The target was a bacterial protein of the DUF2203 family, possibly a single domain of it. The site was a largely helical surface, addressed here by an 85-residue minibinder.

Target sequence: MFMDIMTLETAESMLPLASRVAEDLKGVSSRVRLLRSEKNFYEKKKNRLNWKERRKYYEVTDELFVTEMTLENTLVEIKNIGVEPLVPELGLIGFPTLVNNRKAFFSWKPGEPCVCFWNFAEELNRRPVPPTWFLEAGIGESRRKAA

Starting binder sequence: SDIEEAAAELRKQLKKLGLDPHMSGRQPSRLIEALADDEPHADVIASHVARQLARKSGGSSSLVKKLVKLFLRIARRVRRRRRRR

Structure prediction before any mutation:
């Protein structure tokens, strides 16, 4: 898959759009997990369900199908803006970049005030973005306020 | 709403360009809302999204410029309407 490389400045600028999709990604991913758990609960009792429980089972199954489709569409949406869904359940998204000519991500998730973390593509742990990277990118307070 | 009217207009323009397979559903309304709400970053957002859309469709740099102008024009209309209410 071929993706554009983003600067830290571009990643920060994209947050107004990307964060909206990431919030939805987190929400729908969590709902899918809950519905799968509920469906599994009813499936373990399938032959012992009363009418109310069987109705709930069908309702959960129908909602799960729709919600899984929404999840897939949301994953497509975030990828369509050149952003990688790193951990959908957390709404964690990655902005593709290169560090020392190696594939990496700047990353953000709901609740974070900025794109303040990065990691190499093969790494599991996020590293803080050094303050100097913000200064070099022109994201300093004085430059923002001068806009 | 102003956002949904603007998204409908964007969907019409994308369909004329044959780009609706690559940007549909909630994507047009999200883009317009983001551009309208965040004017300082609107040019960067529009440019980045236009490049992504053009790449997926095999389009040229001229298509990118056309898309940027389209996105920003629609978003400016929304901002003007919101401020006048």
């Amino acid at each position: 898959m071929f993706m554009d490389i983003m600067t830290l400045e571009t990643a920060e600028s994209m947050l107004p759009l990307a964060s909206r999709v990431a919030e939805d990604l987190k929400g729908v991913s969590s709902r899918v997990r809950l519905l799968r758990s509920e469906k599994n609960f009813y499936e373990k009792k399938k032959n012992r369900l009363n009418w109310k429980e069987r109705r709930k089972y069908y309702e959960v199954t129908d909602e799960l199908f729709v919600t899984e489709m929404t999840l897939e569409n949301t994953l497509v949406e975030i990828k369509n803006i050149g952003v990688e869904p790193l951990v959908p359940e957390l709404g964690l998204i990655g902005f593709p970049t290169l560090v020392n000519n190696r594939k990496a991500f700047f990353s953000w998730k709901p609740g974070e005030p900025c794109v303040c973390f990065w990691n190499f593509a093969e790494e599991l742990n996020r590293r803080p973005v050094p303050p100097t990277w913000f200064l070099e990118a022109g994201i300093g307070e004085s430059r923002r306020k001068a806009a | 709403s102003d956002i949904e009217e603007a998204a409908a207009e964007l969907r019409k323009q994308l369909k004329k360009l044959g780009l609706d397979p690559h940007m549909s559903g909630r994507q047009p309304s999200r883009l317009i809302e983001a551009l309208a709400d965040d004017e300082p970053h609107a040019d960067v957002i529009a440019s980045h999204v236009a490049r992504q859309l053009a790449r997926k469709s095999g389009g040229s740099s001229s298509l990118v410029k056309k898309l940027v102008k389209l996105f920003l024009r629609i978003a400016r209309r929304v901002r003007r309407r919101r401020r006048r209410r």

On the target, M6, M14, P16, L17, V21 and I81 offered nonpolar surface, while D4, T10, S13, R20, D24, E77 and N80 offered charges or hydrogen-bonding groups. The starting binder faced them mainly with its second and third helices. Every structure and outcome described here was computed, and none rests on a binding measurement. Each variant was made from the best design so far and compared with it.

The first variant, E33->G, was predicted to bind about as well as the starting design. In the binder's second helix, E33 had formed a salt bridge with target R20, which glycine hardly reached. Binder R55 also lost its contact with target D4. The bridge at position 33 therefore appeared dispensable, and the starting design remained the best design so far.

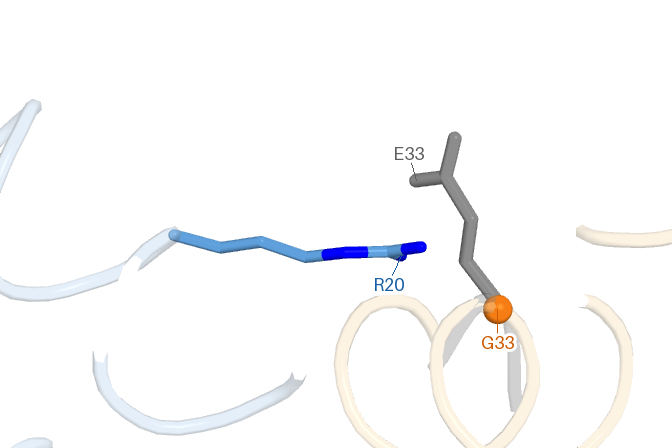
E33->G is shown beside target R20, with the old side chain in gray, the new one in orange and target residues in blue, as in all the close-ups. Throughout, dashed lines are the polar contacts of just the one model drawn; a bond that most other predictions lack is treated as absent in the text.

With I45->F, the modelled interface deteriorated sharply. I45, in the third helix, had rested against target M14, P16 and L17, and with phenylalanine there the model could not place the binder reliably. The ring kept the nonpolar character, so its greater size and flat shape were the likely problem.

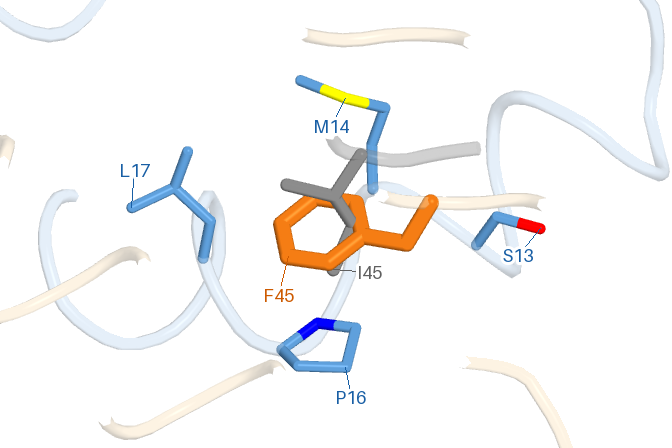
I45->F is shown with target S13, M14, P16 and L17.

R26->K left predicted binding essentially unchanged and was not kept. From the second helix, R26 had made salt bridges with target D24 and E77. Lysine only grazed those residues, and the contact between binder R55 and target D4 again disappeared. Retaining a positive charge near the acidic pair may have been enough, or this position may have contributed little.

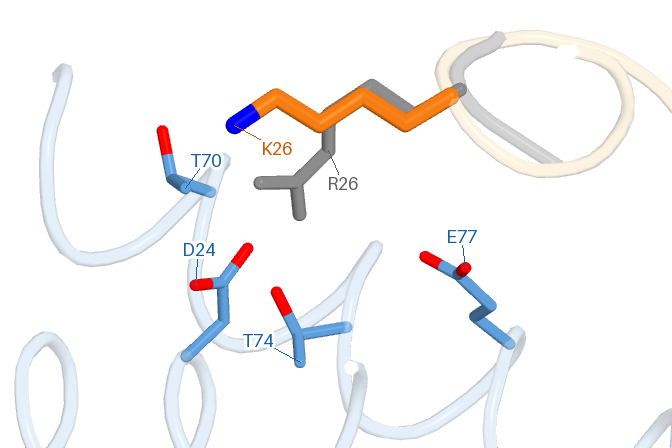
R26->K is shown with target D24, T70, T74 and E77.

The variant combining E33->Q and A34->N was much less likely to bind, by the model. E33 had paired with target R20 and A34 had sat against target L17, but the variant had no dependable bound position. Since glycine had been tolerated at 33, suspicion fell on the larger, polar asparagine facing a leucine, although the edits were not separated.

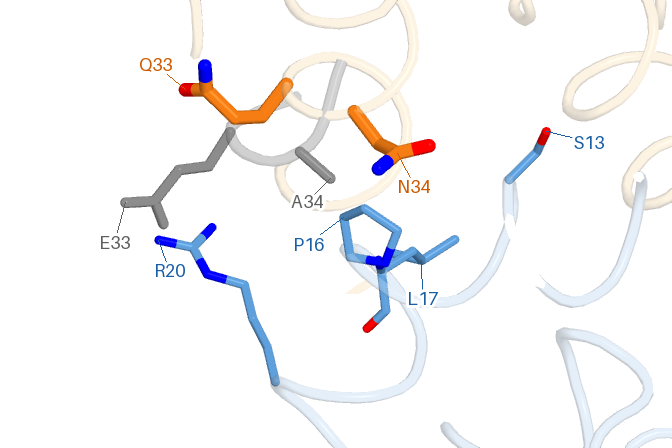
A34->N and E33->Q are shown with target S13, P16, L17 and R20.

H41->S together with R76->E was predicted to bind better, and this variant became the best design so far. Serine at 41, in the third helix, lay against target S13 as histidine had. Position 76, in the fourth helix, made no consistent contact with the target as either residue, and binder R55 lost touch with target D4. These contacts did not explain the gain, and neither edit could be credited alone. Both were carried forward.

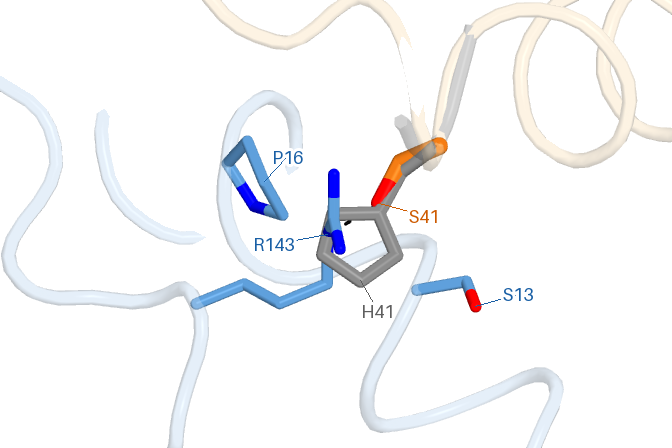
H41->S is shown with target S13, P16 and R143.

Pairing E33->W with I45->Y gave a design predicted to bind far worse. The edits replaced the partner of target R20 and the isoleucine covering target M14, P16 and L17, and no trustworthy complex emerged. Tyrosine resembled the phenylalanine already tried at 45, making crowding there a plausible cause, though tryptophan may have contributed.

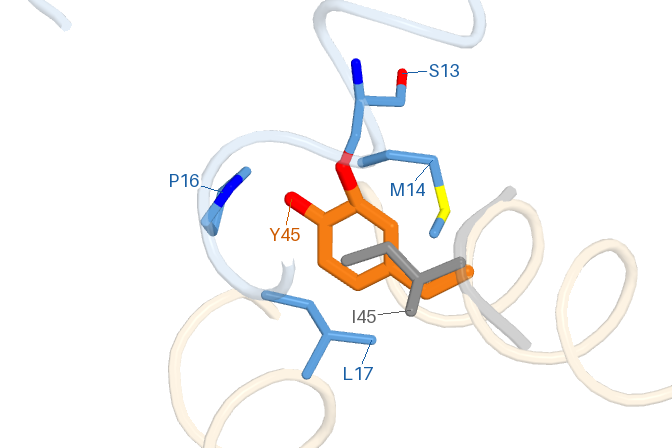
I45->Y is shown with target S13, M14, P16 and L17.

After A34->L and I45->V, the modelled interface deteriorated severely. Both original side chains had touched target L17, and the variant's placement was uncertain. Enlarging one nonpolar residue while shrinking the other evidently did not preserve the fit. Leucine may have been too large, valine too short, or both.

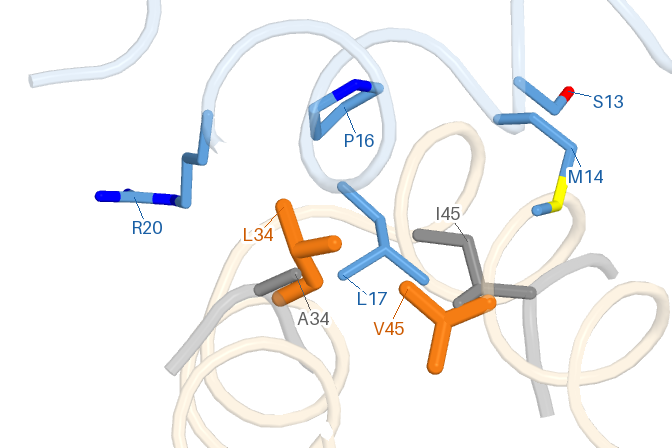
I45->V and A34->L are shown with target S13, M14, P16, L17 and R20, with the variant laid onto the earlier design's pose.

A34->W alone made the design far less likely to bind, by the model. Alanine's methyl group had met target L17, whereas the tryptophan variant found no convincing binding position. This isolated position 34 as sensitive and suggested that the second helix lay too close to the target to admit a bulky ring.

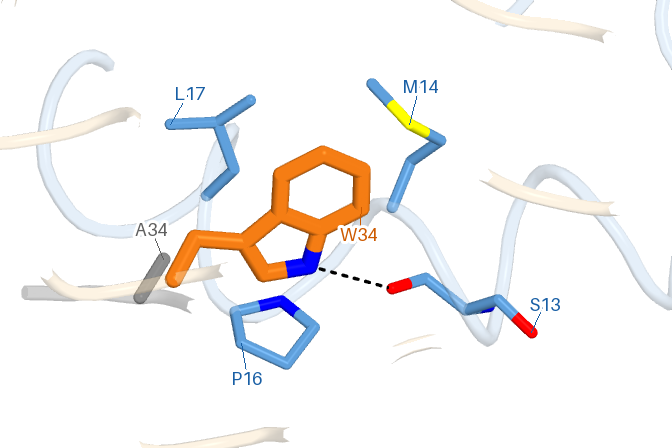
A34->W is shown with target S13, M14, P16 and L17.

With K56->R, the modelled interface improved. In the best design so far, K56 of the third helix had touched target M1 and N80. Arginine gave up M1, stayed against N80 and added a hydrogen bond to that residue's backbone. Its longer reach and broad set of hydrogen-bond donors probably suited the backbone carbonyl, with no change in charge. This variant became the best design so far, carrying R56 along with S41 and E76.

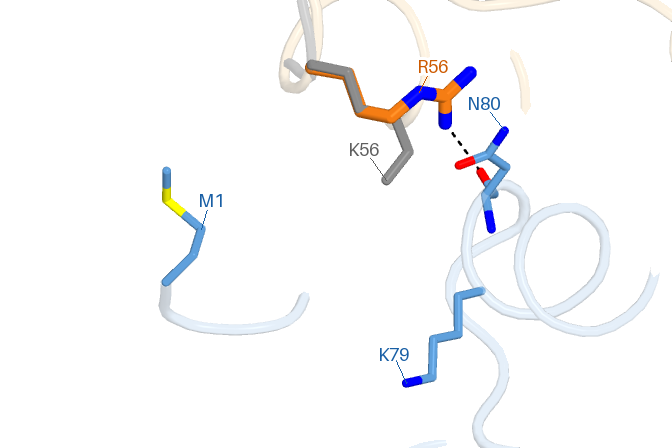
K56->R is shown with target M1, K79 and N80.

The Q27->E variant was predicted to bind much worse. Q27, in the second helix, had lain against target E77 and hydrogen-bonded to target N80. With glutamate, the model no longer settled on a complex. The two side chains are nearly the same size, so the likely causes were a negative charge next to E77 and the loss of the amide's hydrogen-bond donor.

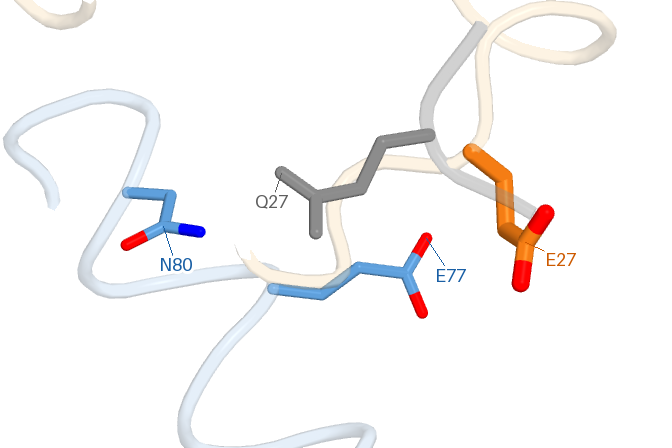
Q27->E is shown with target E77 and N80, with the variant laid onto the earlier design's pose.

R30->Y caused a large deterioration of the modelled interface. R30, in the second helix, had touched target V21 and formed salt bridges with target D24 and E77. Tyrosine contacted target R20, V21 and D24 and hydrogen-bonded to D24, but supplied no charge and no longer engaged E77.

Elsewhere, binder L31 gained a contact with target L17, and binder R51 a salt bridge with target D4. Binder Q27 lost its hydrogen bond to target N80, and binder R56 traded its bond to the N80 backbone for another to the same residue. The new contacts apparently could not make up for losing the arginine's salt bridges and disturbing the bonding around N80.

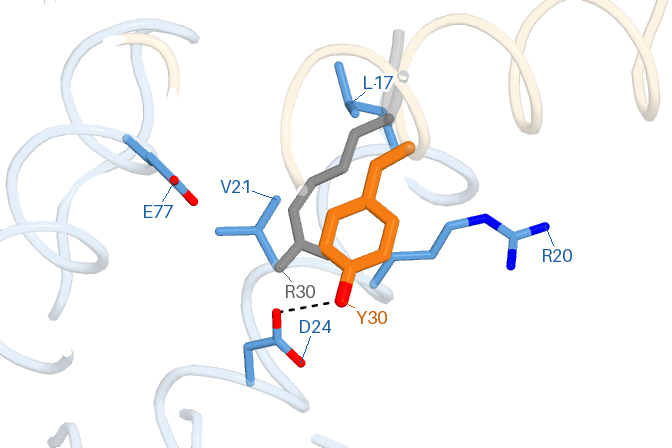
R30->Y is shown with target L17, R20, V21, D24 and E77.

The combination of I45->N and Q52->M was far less likely to bind, by the model. Asparagine put a polar group where isoleucine had covered target M14, P16 and L17. Farther along the third helix, methionine could not reproduce the hydrogen bond from Q52 to target D4, beside its contact with target I81. The binder could not be placed with any certainty, and either edit might have been responsible.

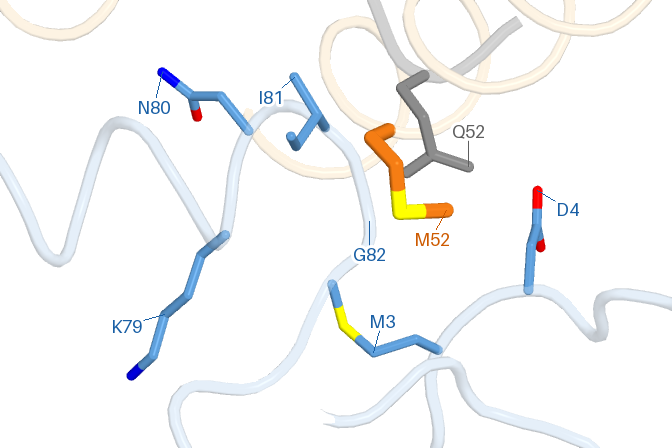
Q52->M is shown with target M3, D4, K79, N80, I81 and G82.

E33->Y made no appreciable difference to predicted binding, so glutamate stayed. Tyrosine lay against target R20 without the salt bridge. With both glycine and a large aromatic residue tolerated, position 33 seemed to demand neither a charge nor a particular size. That strengthened the suspicion that the partner edits had caused the losses seen with glutamine and tryptophan here.

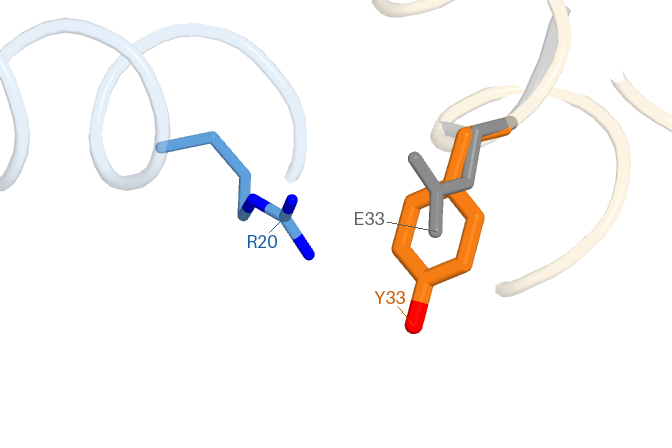
E33->Y is shown with target R20.

A variant carrying R30->H and D38->L was predicted to bind far worse. Histidine, shorter and mostly uncharged, was unlikely to replace the arginine's salt bridges to target D24 and E77. D38, in the loop between the second and third helices, had touched target P16. No reliable complex was obtained, which agreed with the earlier sensitivity of position 30 but left leucine's effect unknown.

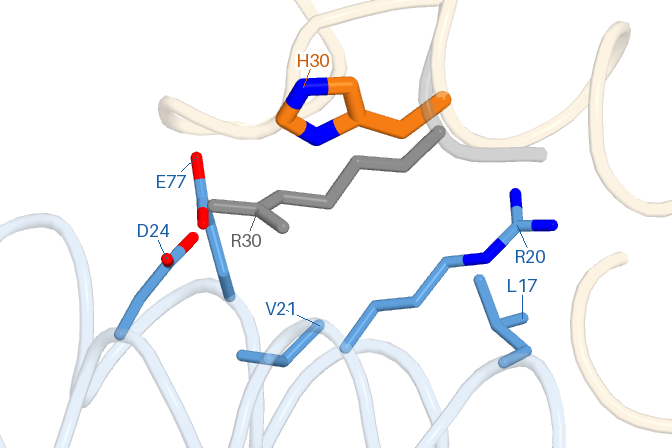
R30->H is shown with target L17, R20, V21, D24 and E77.

When H22->T was combined with R55->W, the modelled interface deteriorated greatly. Binder H22, in a loop, and R55, in the third helix, had by then only brushed target N80 and D4, respectively. Threonine made no lasting contact, and tryptophan only skimmed target M3.

The binder also shifted, losing the Q27 hydrogen bond to target N80, the E33 salt bridge to target R20 and the A34 contact with target P16. Edits at marginal positions could thus disturb the wider interface, though which one moved the binder was unclear.

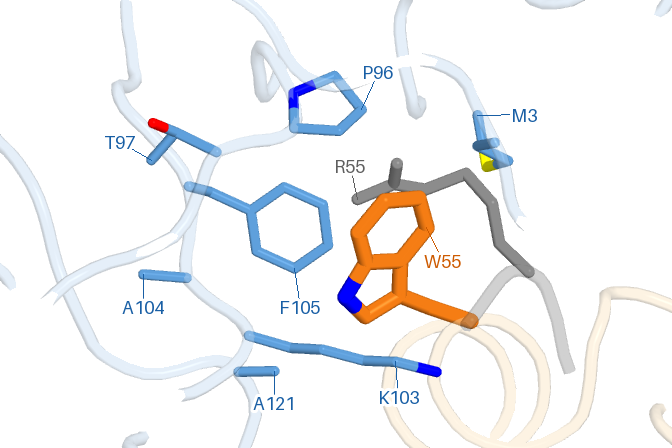
R55->W is shown with target M3, P96, T97, K103, A104, F105 and A121, with the old binder laid onto the new pose.

E33->Q with H48->R left the design much less likely to bind, by the model. H48, in the third helix, had nestled against target M6 and M14 and hydrogen-bonded to the backbone of target I81. The variant's bound position was unresolved. Given the tolerance at 33, opposite target R20, the likelier cause was a long, charged arginine in a space suited to a compact ring, although it was never tested alone.

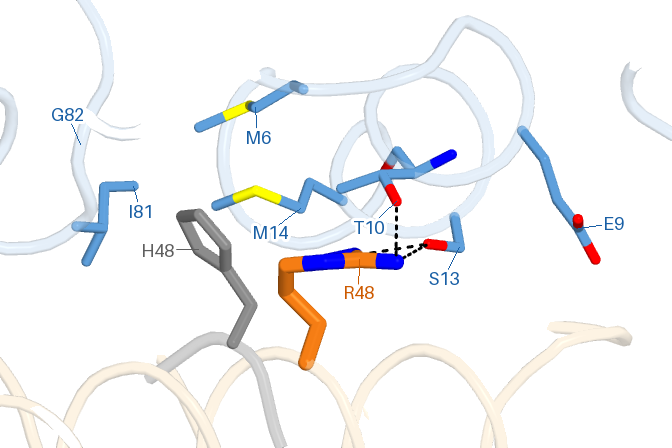
H48->R is shown with target M6, E9, T10, S13, M14, I81 and G82.

Predicted binding was far worse for the pair R30->D and D38->E. Aspartate reversed the charge facing target D24 and E77, while glutamate lengthened the loop residue beside target P16. The model gave no credible placement. Repulsion at 30 was a reasonable inference, consistent with the tyrosine and histidine variants, which had also removed the arginine's charge.

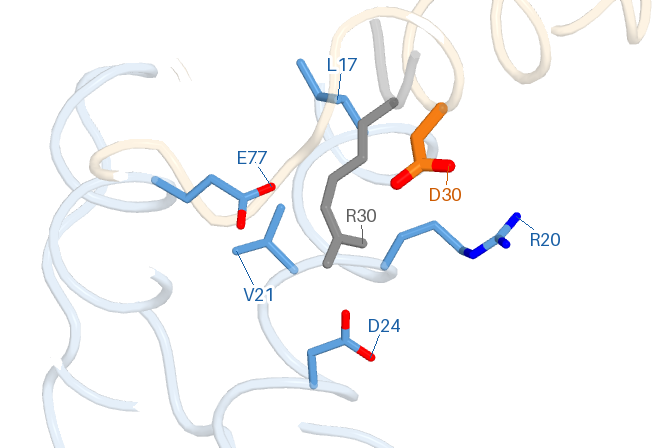
R30->D is shown with target L17, R20, V21, D24 and E77, with the variant laid onto the earlier design's pose.

The A34->S variant was predicted to bind much worse. In the best design so far, A34 had fitted against target P16 and L17, and adding a hydroxyl was enough to leave the binder's position in doubt. Bulk alone therefore seemed an incomplete explanation for this position. It probably needed a residue both small and nonpolar, and alanine's stronger preference for helices may also have mattered.

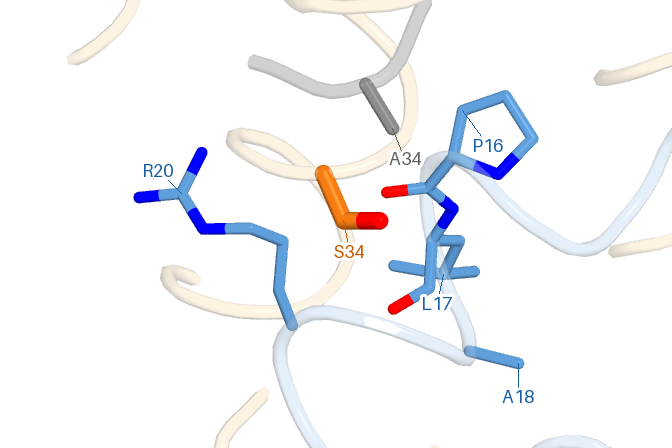
A34->S is shown with target P16, L17, A18 and R20, with the variant laid onto the earlier design's pose.

With R26->Y and D38->I, the modelled interface deteriorated drastically. R26 had bridged target D24 and E77 and, in the best design so far, also hydrogen-bonded to target T74. D38 had touched target P16. The variant yielded no well-defined complex. Unlike the tolerated lysine, tyrosine removed the positive charge at 26, but every variant altering D38 had also fared badly, so the cause remained open.

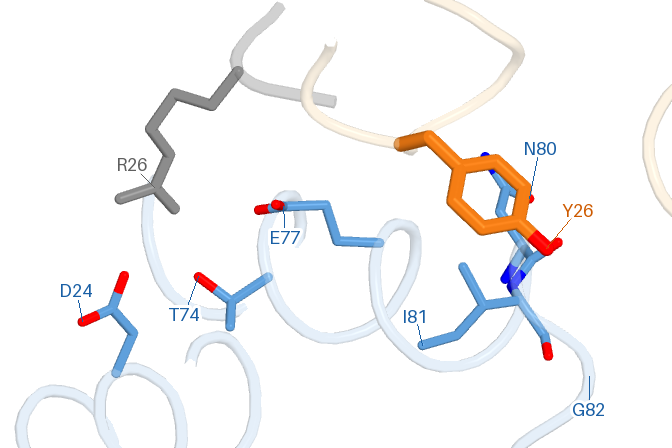
R26->Y is shown with target D24, T74, E77, N80, I81 and G82, with the variant laid onto the earlier design's pose.

The best design overall carried H41->S, K56->R and R76->E. It was predicted to bind far better than the starting design, and its interface was modelled with confidence.

Final binder sequence: SDIEEAAAELRKQLKKLGLDPHMSGRQPSRLIEALADDEPSADVIASHVARQLARRSGGSSSLVKKLVKLFLRIAERVRRRRRRR

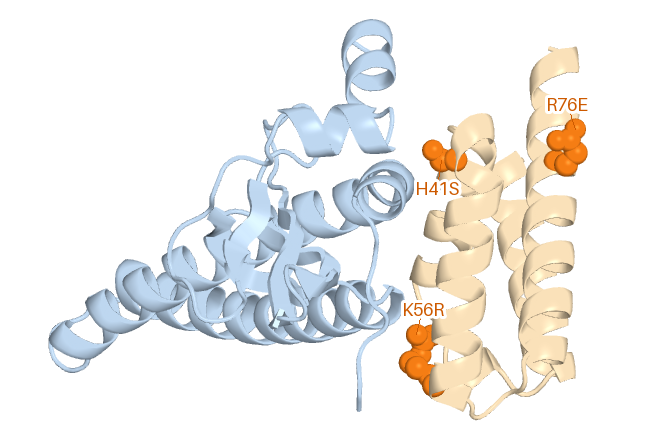
The whole final complex is shown with the target in pale blue, the binder in pale orange and the side chains that differ from the start as orange spheres.

For this target, the predictions favored a close nonpolar fit over target M14, P16 and L17, supplied by alanine at binder position 34 and isoleucine at 45. Tryptophan or serine at 34 and phenylalanine at 45 were each enough to spoil the modelled interface, and no variant with another replacement at either position held up.

At target D24 and E77, the predictions favored positive charge, above all arginine at binder position 30, with arginine or lysine at 26. Near target N80, they favored hydrogen-bond donors: glutamine at 27, where an acid should be avoided, and arginine over lysine at 56 to reach the backbone.

Binder H48, against target M6, M14 and I81, and Q52, bonded to target D4, looked worth preserving, as did D38 beside target P16, though all were edited only alongside other positions. The same caution applied to H22 and R55, whose joint replacement shifted the binder. S41 and E76 were favored as a pair, for reasons the contacts did not reveal. Position 33, opposite target R20, offered the most demonstrated freedom, accepting glycine or tyrosine with no clear change in predicted binding.